Side-chain edits in a minibinder against an NFACT domain

The binder covers a surface made mostly of loops on the NFACT RNA binding domain-containing protein of Lactiplantibacillus plantarum. Exposed backbone groups lie there among hydrophobic, acidic and basic side chains. The 63-residue binder meets them with its second helix, its third helix and the loop between the two.

Target sequence: HPPFYPASNPPPPATPRRFYTHDHVLVEVGKNSRQNDHLTLTARKDYYWMHAGGEIPGSHVVIHSNHPSEQTLQEAAVLTAYYSKGRQMNRVPVDVLTVGQMRKPKGAKAGLVTFSGPARTITVVPDATLAAELRDQEDIHHDAD

Starting binder: MSKAAREFLRRLREAKSGEEFLELMDKLEKARKKYGLKRVSYSTIEDVAEFIEENGIEEEELV

Modelled complex:
């Protein structure tokens, strides 16, 4: 990318948020509609994918494993719920699929995907403390929140 | 943006609680099913408005 010549300290390029589960699986969480599209459409098809259910808007979440443990699934689901419009709710349904089930409808704007085939739903409680605990430390200064 | 999409987006932005927000999204779910539309994953509430507009969902289906 172009060289940087500012009088100020510009933000680094936007990238998905990065988390590691307690059993060391990378989980990426998109920050906006364009990142969500890129993350979903470029990830390995056998990786797991999550999004808030119940039609709740939220980030796309990719789990970098084709056989995540139940612990990884639970933790990723909590992250998915936390990075959704359901963040303040006591219980958030989270849809669990593989990346290969995801489809981009023809002509759809960034961030709009659908899926084919069966989906699993895990209901979890959003948890800011867990999100902070699992956050990749090298990623934190990239998050302008 | 269609009037249906714009008004629904306003209602989502003005929702005072998670319960009110979910009631709105339940209305959208029912409308989506009535129109035979597949479920989509929304990144933002603006994406919800886009879905309503792109698919011609009428105001009366969202009340």
């Amino acid at each position: 990318h172009p060289p940087f010549y500012p009088a100020s300290n510009p933000p680094p390029p936007a990238t998905p948020r990065r988390f590691y589960t307690h059993d060391h699986v990378l989980v990426e969480v998109g920050k906006n509609s364009r990142q969500n599209d890129h993350l979903t459409l470029t990830a390995r098809k056998d990786y797991y994918w999550m999004h808030a259910g119940g039609e709740i808007p939220g980030s796309h979440v990719v789990i970098h494993s084709n056989h995540p443990s139940e612990q990884t699934l639970q933790e990723a689901a909590v992250l998915t719920a936390y990075y959704s419009k359901g963040r303040q709710m006591n219980r958030v349904p989270v849809d669990v699929l593989t990346v290969g089930q995801m489809r981009k409808p023809k002509g759809a704007k960034a961030g709009l995907v659908t899926f084919s085939g069966p989906a699993r739903t895990i209901t979890v409680v959003p948890d800011a403390t867990l999100a902070a605990e699992l956050r990749d430390q090298e990623d934190i200064h990239h998050d302008a929140d | 943006m269609s009037k249906a999409a714009r008004e629904f987006l306003r209602r989502l932005r003005e929702a005072k609680s998670g319960e009110e927000f979910l009631e709105l999204m339940d209305k959208l779910e029912k409308a989506r099913k009535k129109y035979g539309l597949k479920r989509v994953s929304y990144s933002t509430i603006e994406d919800v408005a886009e879905f309503i507009e792109e698919n011609g969902i009428e105001e009366e289906e969202l009340v």

All structures here are computed, and every verdict on binding is a prediction drawn from scoring a modeled interface, with nothing measured. Each step edits the template, meaning the best design so far.

1. Binder Tyr42, in the loop, lies against target Glu55, Pro57 and Leu112, and its backbone hydrogen-bonds to His51 and Gly58. Binder Ile45, in helix 3, touches target Lys85. What does Y42Q/I45V do? Prediction: Predicted affinity is about the same, and the template stays. The variant cannot be placed reliably, so its contacts are unknown.

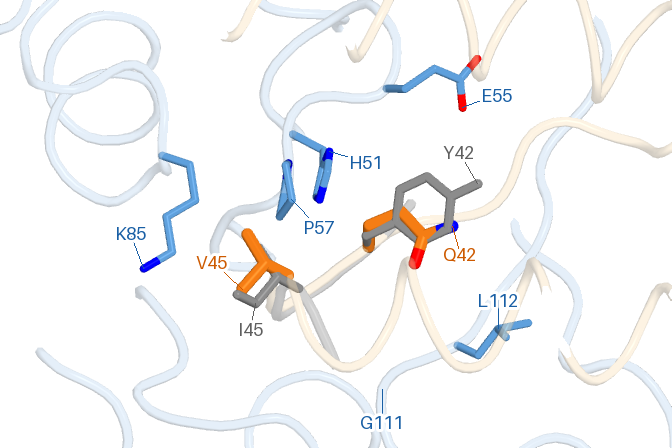
Y42Q/I45V is shown near target Glu55, Pro57 and Lys85, with old side chains gray, new ones orange and target residues blue. In every panel, a dashed line is a polar contact in that particular model; the discussion ignores those that don't recur across predictions.

2. Binder Leu22, in helix 2, rests on target Ile56 and Met89, while binder Glu50, in helix 3, meets target Lys109. How does L22Y/E50R fare? Prediction: The pair is computed to be neutral and is not kept. Both new residues keep the same partners, suggesting that position 22 has room for a ring.

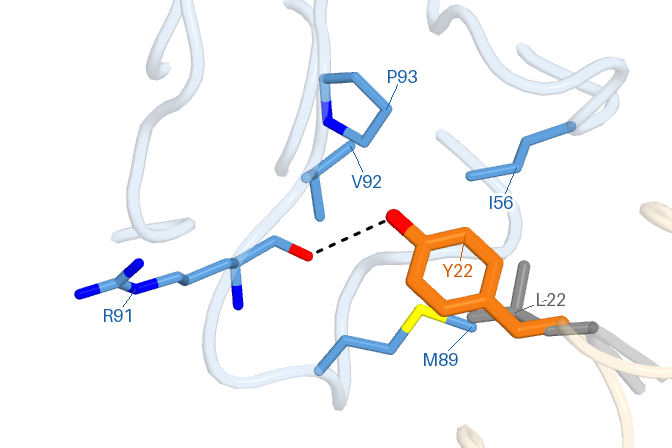
L22Y is shown with target residues including Ile56 and Met89.

3. Binder Leu24 and Tyr35, both in helix 2, make no lasting contact with the target. What follows from L24I/Y35F? Prediction: The variant is about level by the score, so the template stands. Its pose is uncertain, but conservative swaps away from the interface plausibly disturb little.

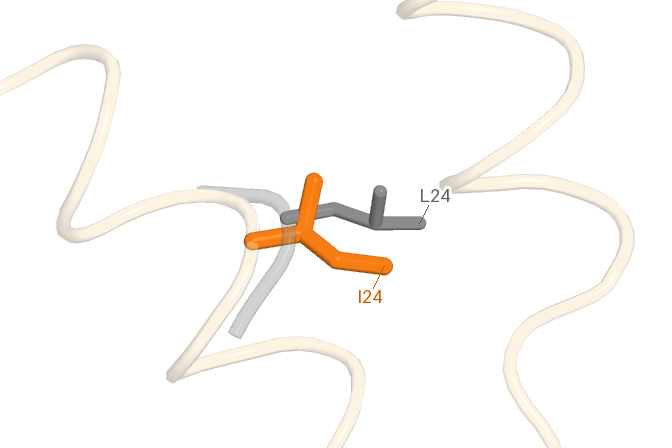
L24I is shown with no target residue near enough to draw.

4. In the binder's loop, Arg39 forms a salt bridge with target Asp95 and a backbone hydrogen bond to Thr114. What is the effect of R39E? Prediction: Predicted affinity decreases, and Arg39 stays. No dependable pose emerges, but the charge reversal probably turns attraction to target Asp95 into repulsion.

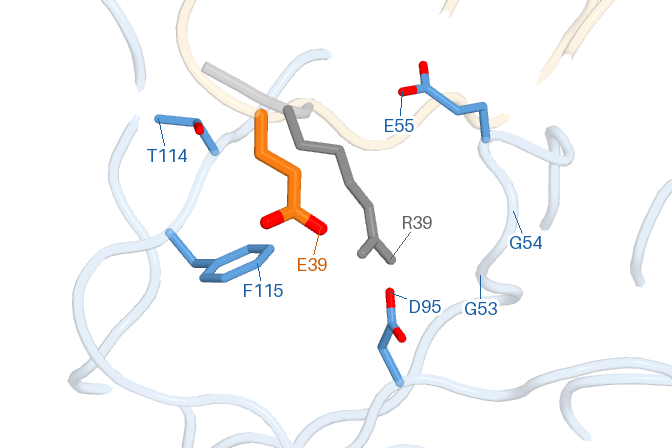
R39E is overlaid on the template's pose near target Asp95, Thr114 and Phe115.

5. The ring of binder Tyr42 sits against target Glu55, Pro57 and Leu112. What happens with Y42I? Prediction: The edit is computed to be unfavorable and is dropped. Its contacts are unresolved. Since glutamine is tolerated in step 1, alongside another edit, losing the ring is an incomplete explanation. Isoleucine branches next to the backbone, which may hinder the loop's hydrogen bonding.

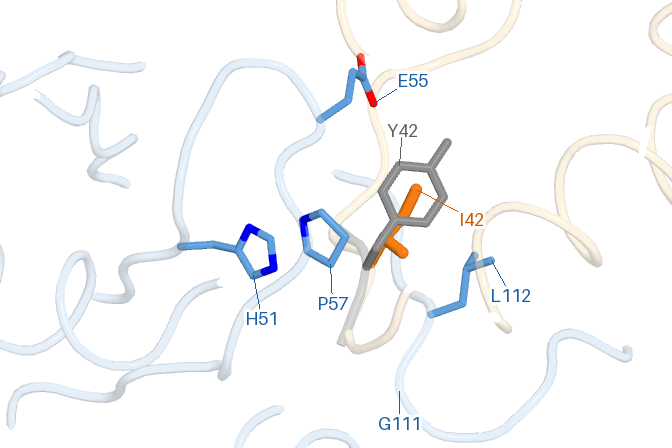
Y42I is shown with target His51, Glu55, Pro57 and Leu112.

6. Binder Leu28, in helix 2, only grazes target Glu55. How does L28E compare with the template? Prediction: The predicted effect is neutral, and leucine remains. The model gives no trustworthy placement, though this position may be too peripheral for the two acids to repel much.

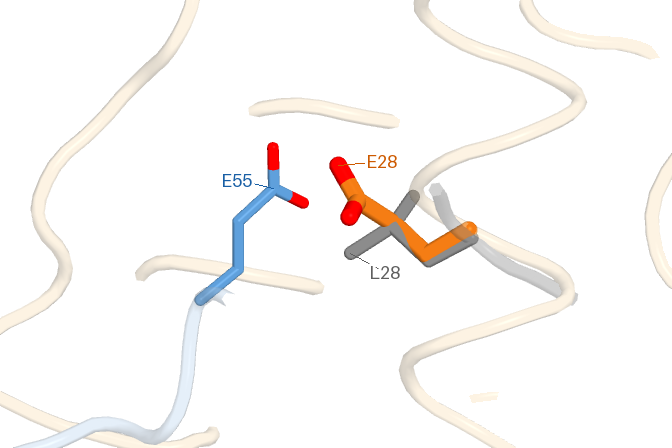
L28E is shown beside target Glu55.

7. Binder Val40, in the loop, lightly brushes target Leu112, Val113 and Thr114, and binder Glu50 touches target Lys109. What does V40T/E50L do? Prediction: Predicted affinity holds steady, and neither edit is adopted. Thr40 rests on target Leu112, and Leu50 still meets target Lys109. Binder Ser41 gains contact with target His60 while binder Arg39 loses its bond to target Thr114, changes that may offset each other.

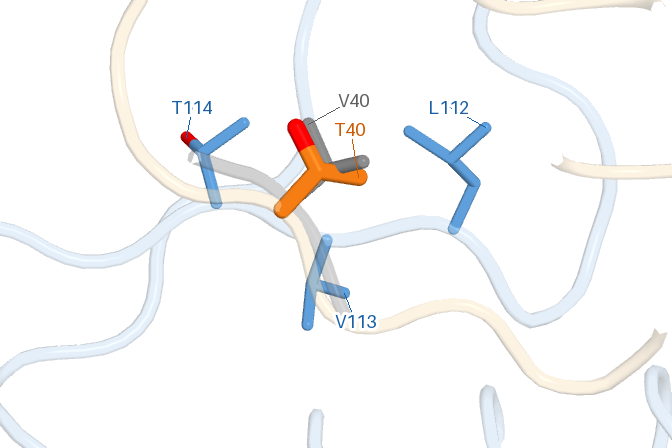
V40T is shown with target Leu112, Val113 and Thr114.

8. Binder Leu28 has only its glancing contact with target Glu55. What comes of L28P? Prediction: The edit is predicted to diminish binding and is discarded. The pose is uncertain, but proline lacks the backbone amide hydrogen that a helix uses. As glutamate is tolerated here, distortion of helix 2 is a likelier cause than the loss of leucine.

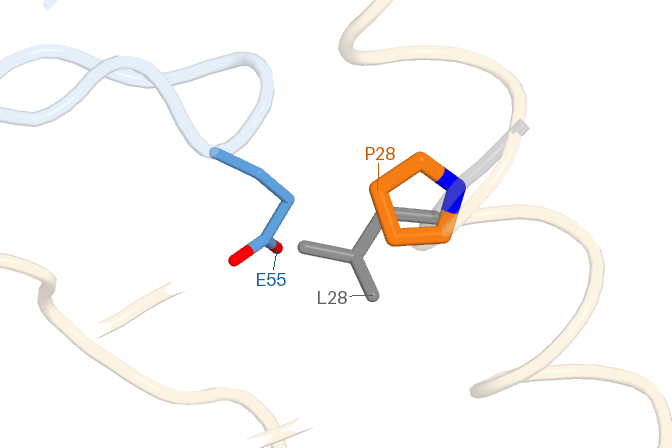
L28P is shown beside target Glu55.

9. Binder Val40 skims the target loop from Leu112 to Thr114. How does V40N fare? Prediction: It is inferior by the score, so valine stays. No reliable contacts are available. Threonine, tolerated in step 7, shares valine's branched shape while asparagine does not, so shape may matter more than polarity here.

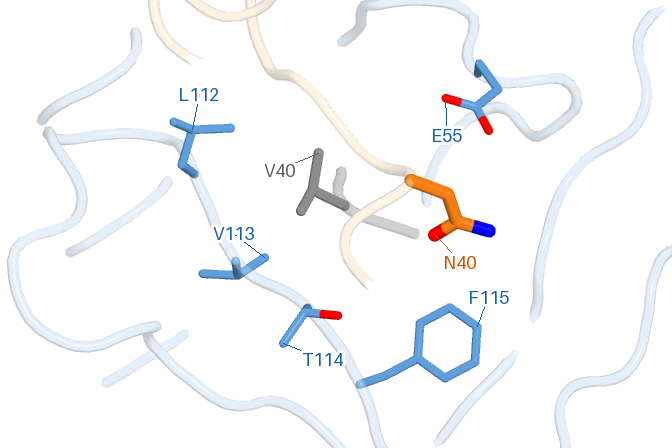
V40N is overlaid on the template's pose near target Leu112, Val113 and Thr114.

10. Binder Glu29, in helix 2, lies against target Glu55, with their acidic groups close together. What is the effect of E29A? Prediction: Predicted affinity increases, and this variant becomes the template. Ala29 makes only faint contact with target Glu55, so the gain probably comes from removing repulsion between like charges.

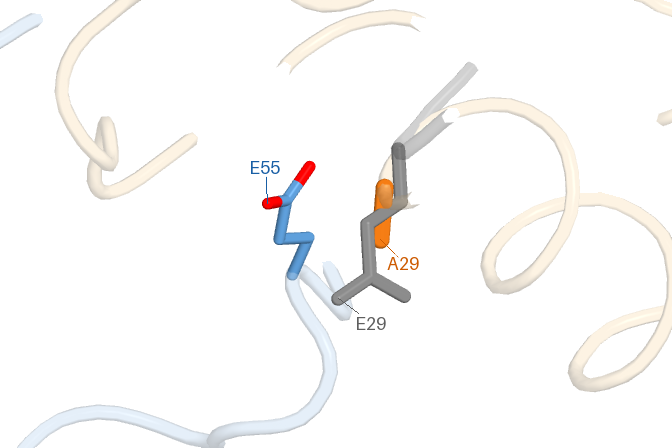
E29A is shown beside target Glu55.

11. Binder Ile45 leans on target Lys85 from helix 3. What happens with I45D? Prediction: The edit is predicted to boost binding and joins the template. Asp45 keeps the contact and adds a salt bridge to that lysine, the likely source of the gain. Elsewhere, binder Phe21 replaces Leu22 against target Ile56, while target Glu55 gains closer contact with binder Ala29 and a hydrogen bond from binder Tyr42.

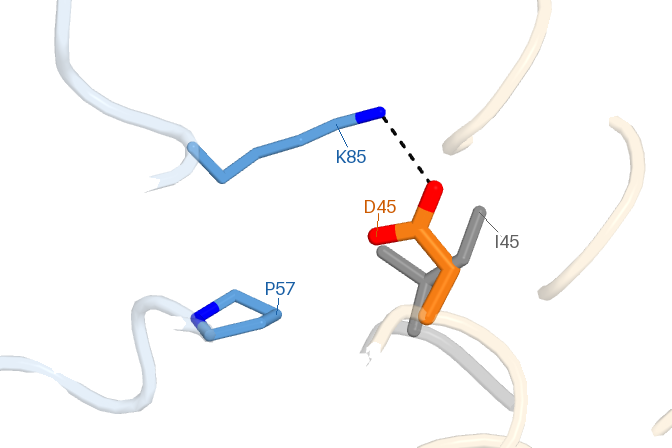
I45D is shown with target Pro57 and Lys85.

12. Binder Asp45 now touches target Lys85 and pairs with its charge. What does D45L do? Prediction: The predicted effect is negative, and Asp45 is retained. Leucine still reaches the lysine but cannot form the salt bridge, and binder Tyr42 loses its hydrogen bond to target Glu55. Added packing by binder Leu22 and Arg32 does not compensate, which supports charge pairing as the advantage at position 45.

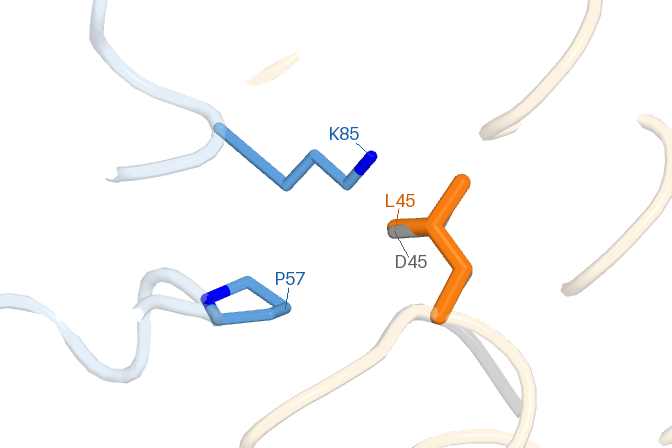
D45L is shown with target Pro57 and Lys85.

13. Binder Tyr35, in helix 2, has no consistent partner on the target. How does Y35K compare? Prediction: Predicted affinity decreases, and the template is unchanged. Lys35 has no partner either. Binder Phe21 loses target Met89 while binder Leu22 regains target Ile56, which does not clearly explain the result. With phenylalanine tolerated in step 3, a ring here may support the binder's own fold.

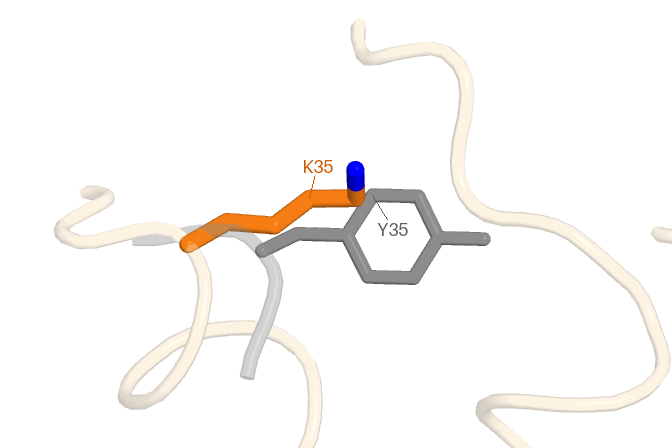
Y35K is shown with no target residue near enough to draw.

14. In the binder's loop, Ser43 touches target Ser33 and Gly111, and hydrogen-bonds to Asn36 and the Gly111 backbone. What follows from S43Q? Prediction: The edit is computed to be favorable and is carried forward. Gln43 keeps the packing and the bond to target Asn36, while its other bond moves to the backbone of target Ala110. Binder Ser41 gains a hydrogen bond to target His60, and binder Arg32 and Lys38 settle against target Glu55 and Thr114 respectively, though binder Arg39 loses its backbone bond. The longer side chain may let the whole loop sit better.

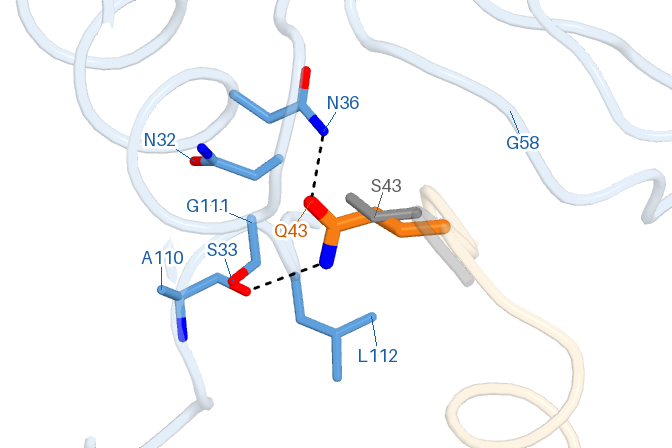
S43Q is shown with target Ser33, Asn36, Ala110 and Gly111.

15. Binder Ala29 sits against target Glu55. What is the effect of A29I? Prediction: Predicted affinity decreases sharply, so alanine stays. Ile29 still touches that glutamate, but binder Tyr42 loses its hydrogen bond to it. Binder Met25 leaves target Ile56, and binder Phe21 picks up target Pro57. A bulky, branched residue probably crowds this spot and shifts helix 2.

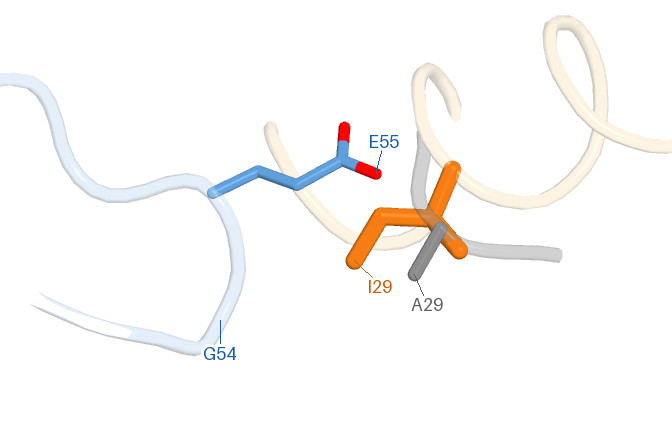
A29I is shown with target Gly54 and Glu55.

16. Binder Ser41, in the loop, nestles against target Trp49, His51 and His60. It hydrogen-bonds to target His60 and the backbones of Gly111 and Val113, and its own backbone pairs with Val113. How does S41P fare? Prediction: The variant is inferior by the score and is set aside. Pro41 keeps the packing, touches target Val113 and makes a backbone bond to His60, but the bonds to the target backbone vanish. Binder Val40 and Gln43 lose contacts too. The likely cause is that proline has neither a hydroxyl nor an amide hydrogen to donate.

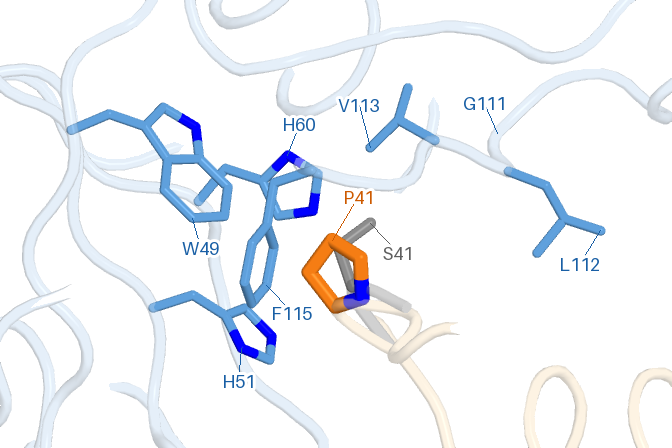
S41P is shown with target Trp49, His51, His60 and Val113.

17. Along helix 2, binder Leu22 touches target Met89, and binder Leu28 grazes target Glu55. What does L22N/L28A do? Prediction: The predicted effect is strongly negative, and both leucines remain. The variant has no reliable pose. A polar asparagine may spoil the hydrophobic contact that leucine and tyrosine both make at position 22, but neither edit is tested alone.

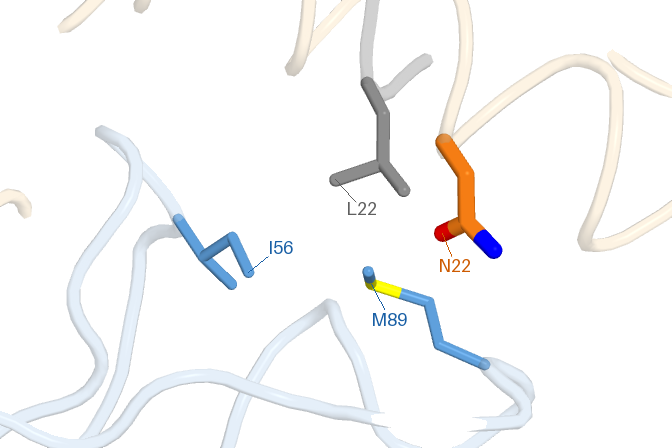
L22N is shown with target Ile56 and Met89.

18. Binder Phe21, in helix 2, contacts target Ile56, Lys85 and Met89. Binder Tyr42 lies on target Glu55 and Pro57 and hydrogen-bonds to that glutamate. What happens with F21L/Y42F? Prediction: The pair is superior by the score and becomes the template. Leu21 touches only target Lys85. Phe42 loses the hydroxyl's bond but keeps the packing and the backbone bonds to target His51 and Gly58. These reduced contacts do not explain the gain, and neither edit can be credited separately.

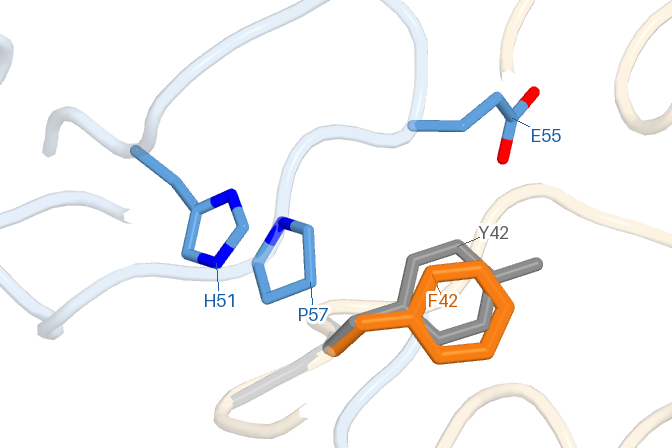
Y42F is shown with target His51, Glu55 and Pro57.

19. Binder Ala49 and Glu53, in helix 3, have no persistent target contact. How does A49G/E53D compare? Prediction: Predicted affinity is essentially unchanged, and the template stands. Neither new residue engages the target, which probably accounts for the tolerance.

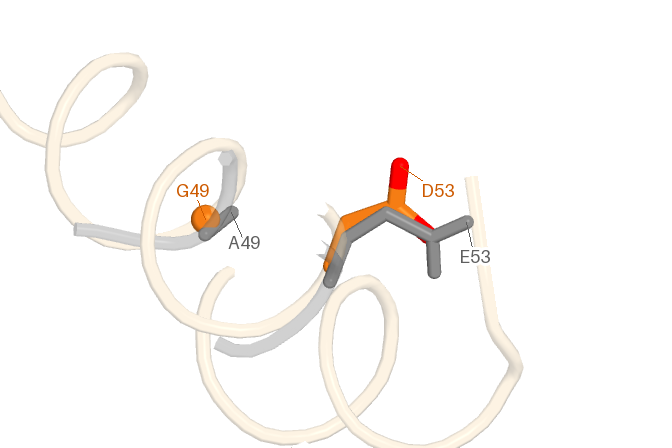
A49G/E53D is shown with no target residue near enough to draw.

The best design overall carries F21L/E29A/Y42F/S43Q/I45D. Its predicted affinity is far higher than that of the starting binder, and its interface is modeled with confidence.

Final binder: MSKAAREFLRRLREAKSGEELLELMDKLAKARKKYGLKRVSFQTDEDVAEFIEENGIEEEELV

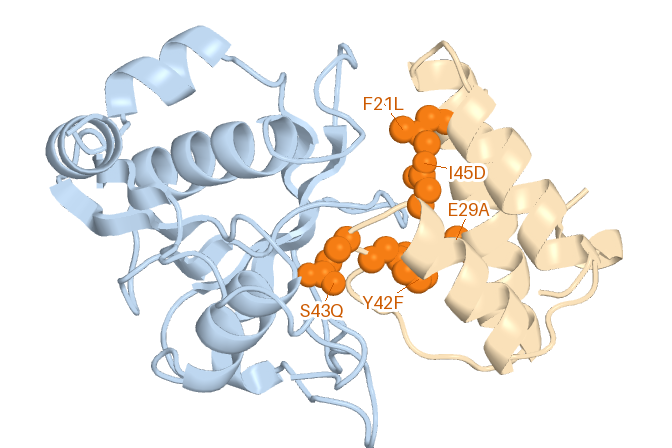
The final complex is shown with the target pale blue, the binder pale orange and the side chains that differ from the start as orange spheres.

The predictions favor a binder whose loop carries the hydrogen bonding. Binder Ser41 suits the site at target Trp49 and His60 because it is small and can bond to the nearby target backbone. Phenylalanine at 42 lies on target Glu55 and Pro57, and glutamine at 43 reaches target Asn36 and Ala110. Position 40 accepts a small branched side chain beside target Leu112.

Around that loop, the predictions favor complementary charges: binder Arg39 with target Asp95, and binder Asp45 with target Lys85. The final model also pairs binder Arg32 with target Glu55, and binder Asp47 and Glu50 with target Lys109, although position 50 tolerates other side chains in paired edits. Helix 2 does best with a small, uncharged residue at 29 and presents hydrophobic side chains at 21, 22 and 25.

The predictions disfavor an acid at binder position 29 or 39, isoleucine at 29 or 42, proline at 28 or 41, asparagine at 40, lysine at 35, a hydrophobic replacement for Asp45, and the combination L22N/L28A.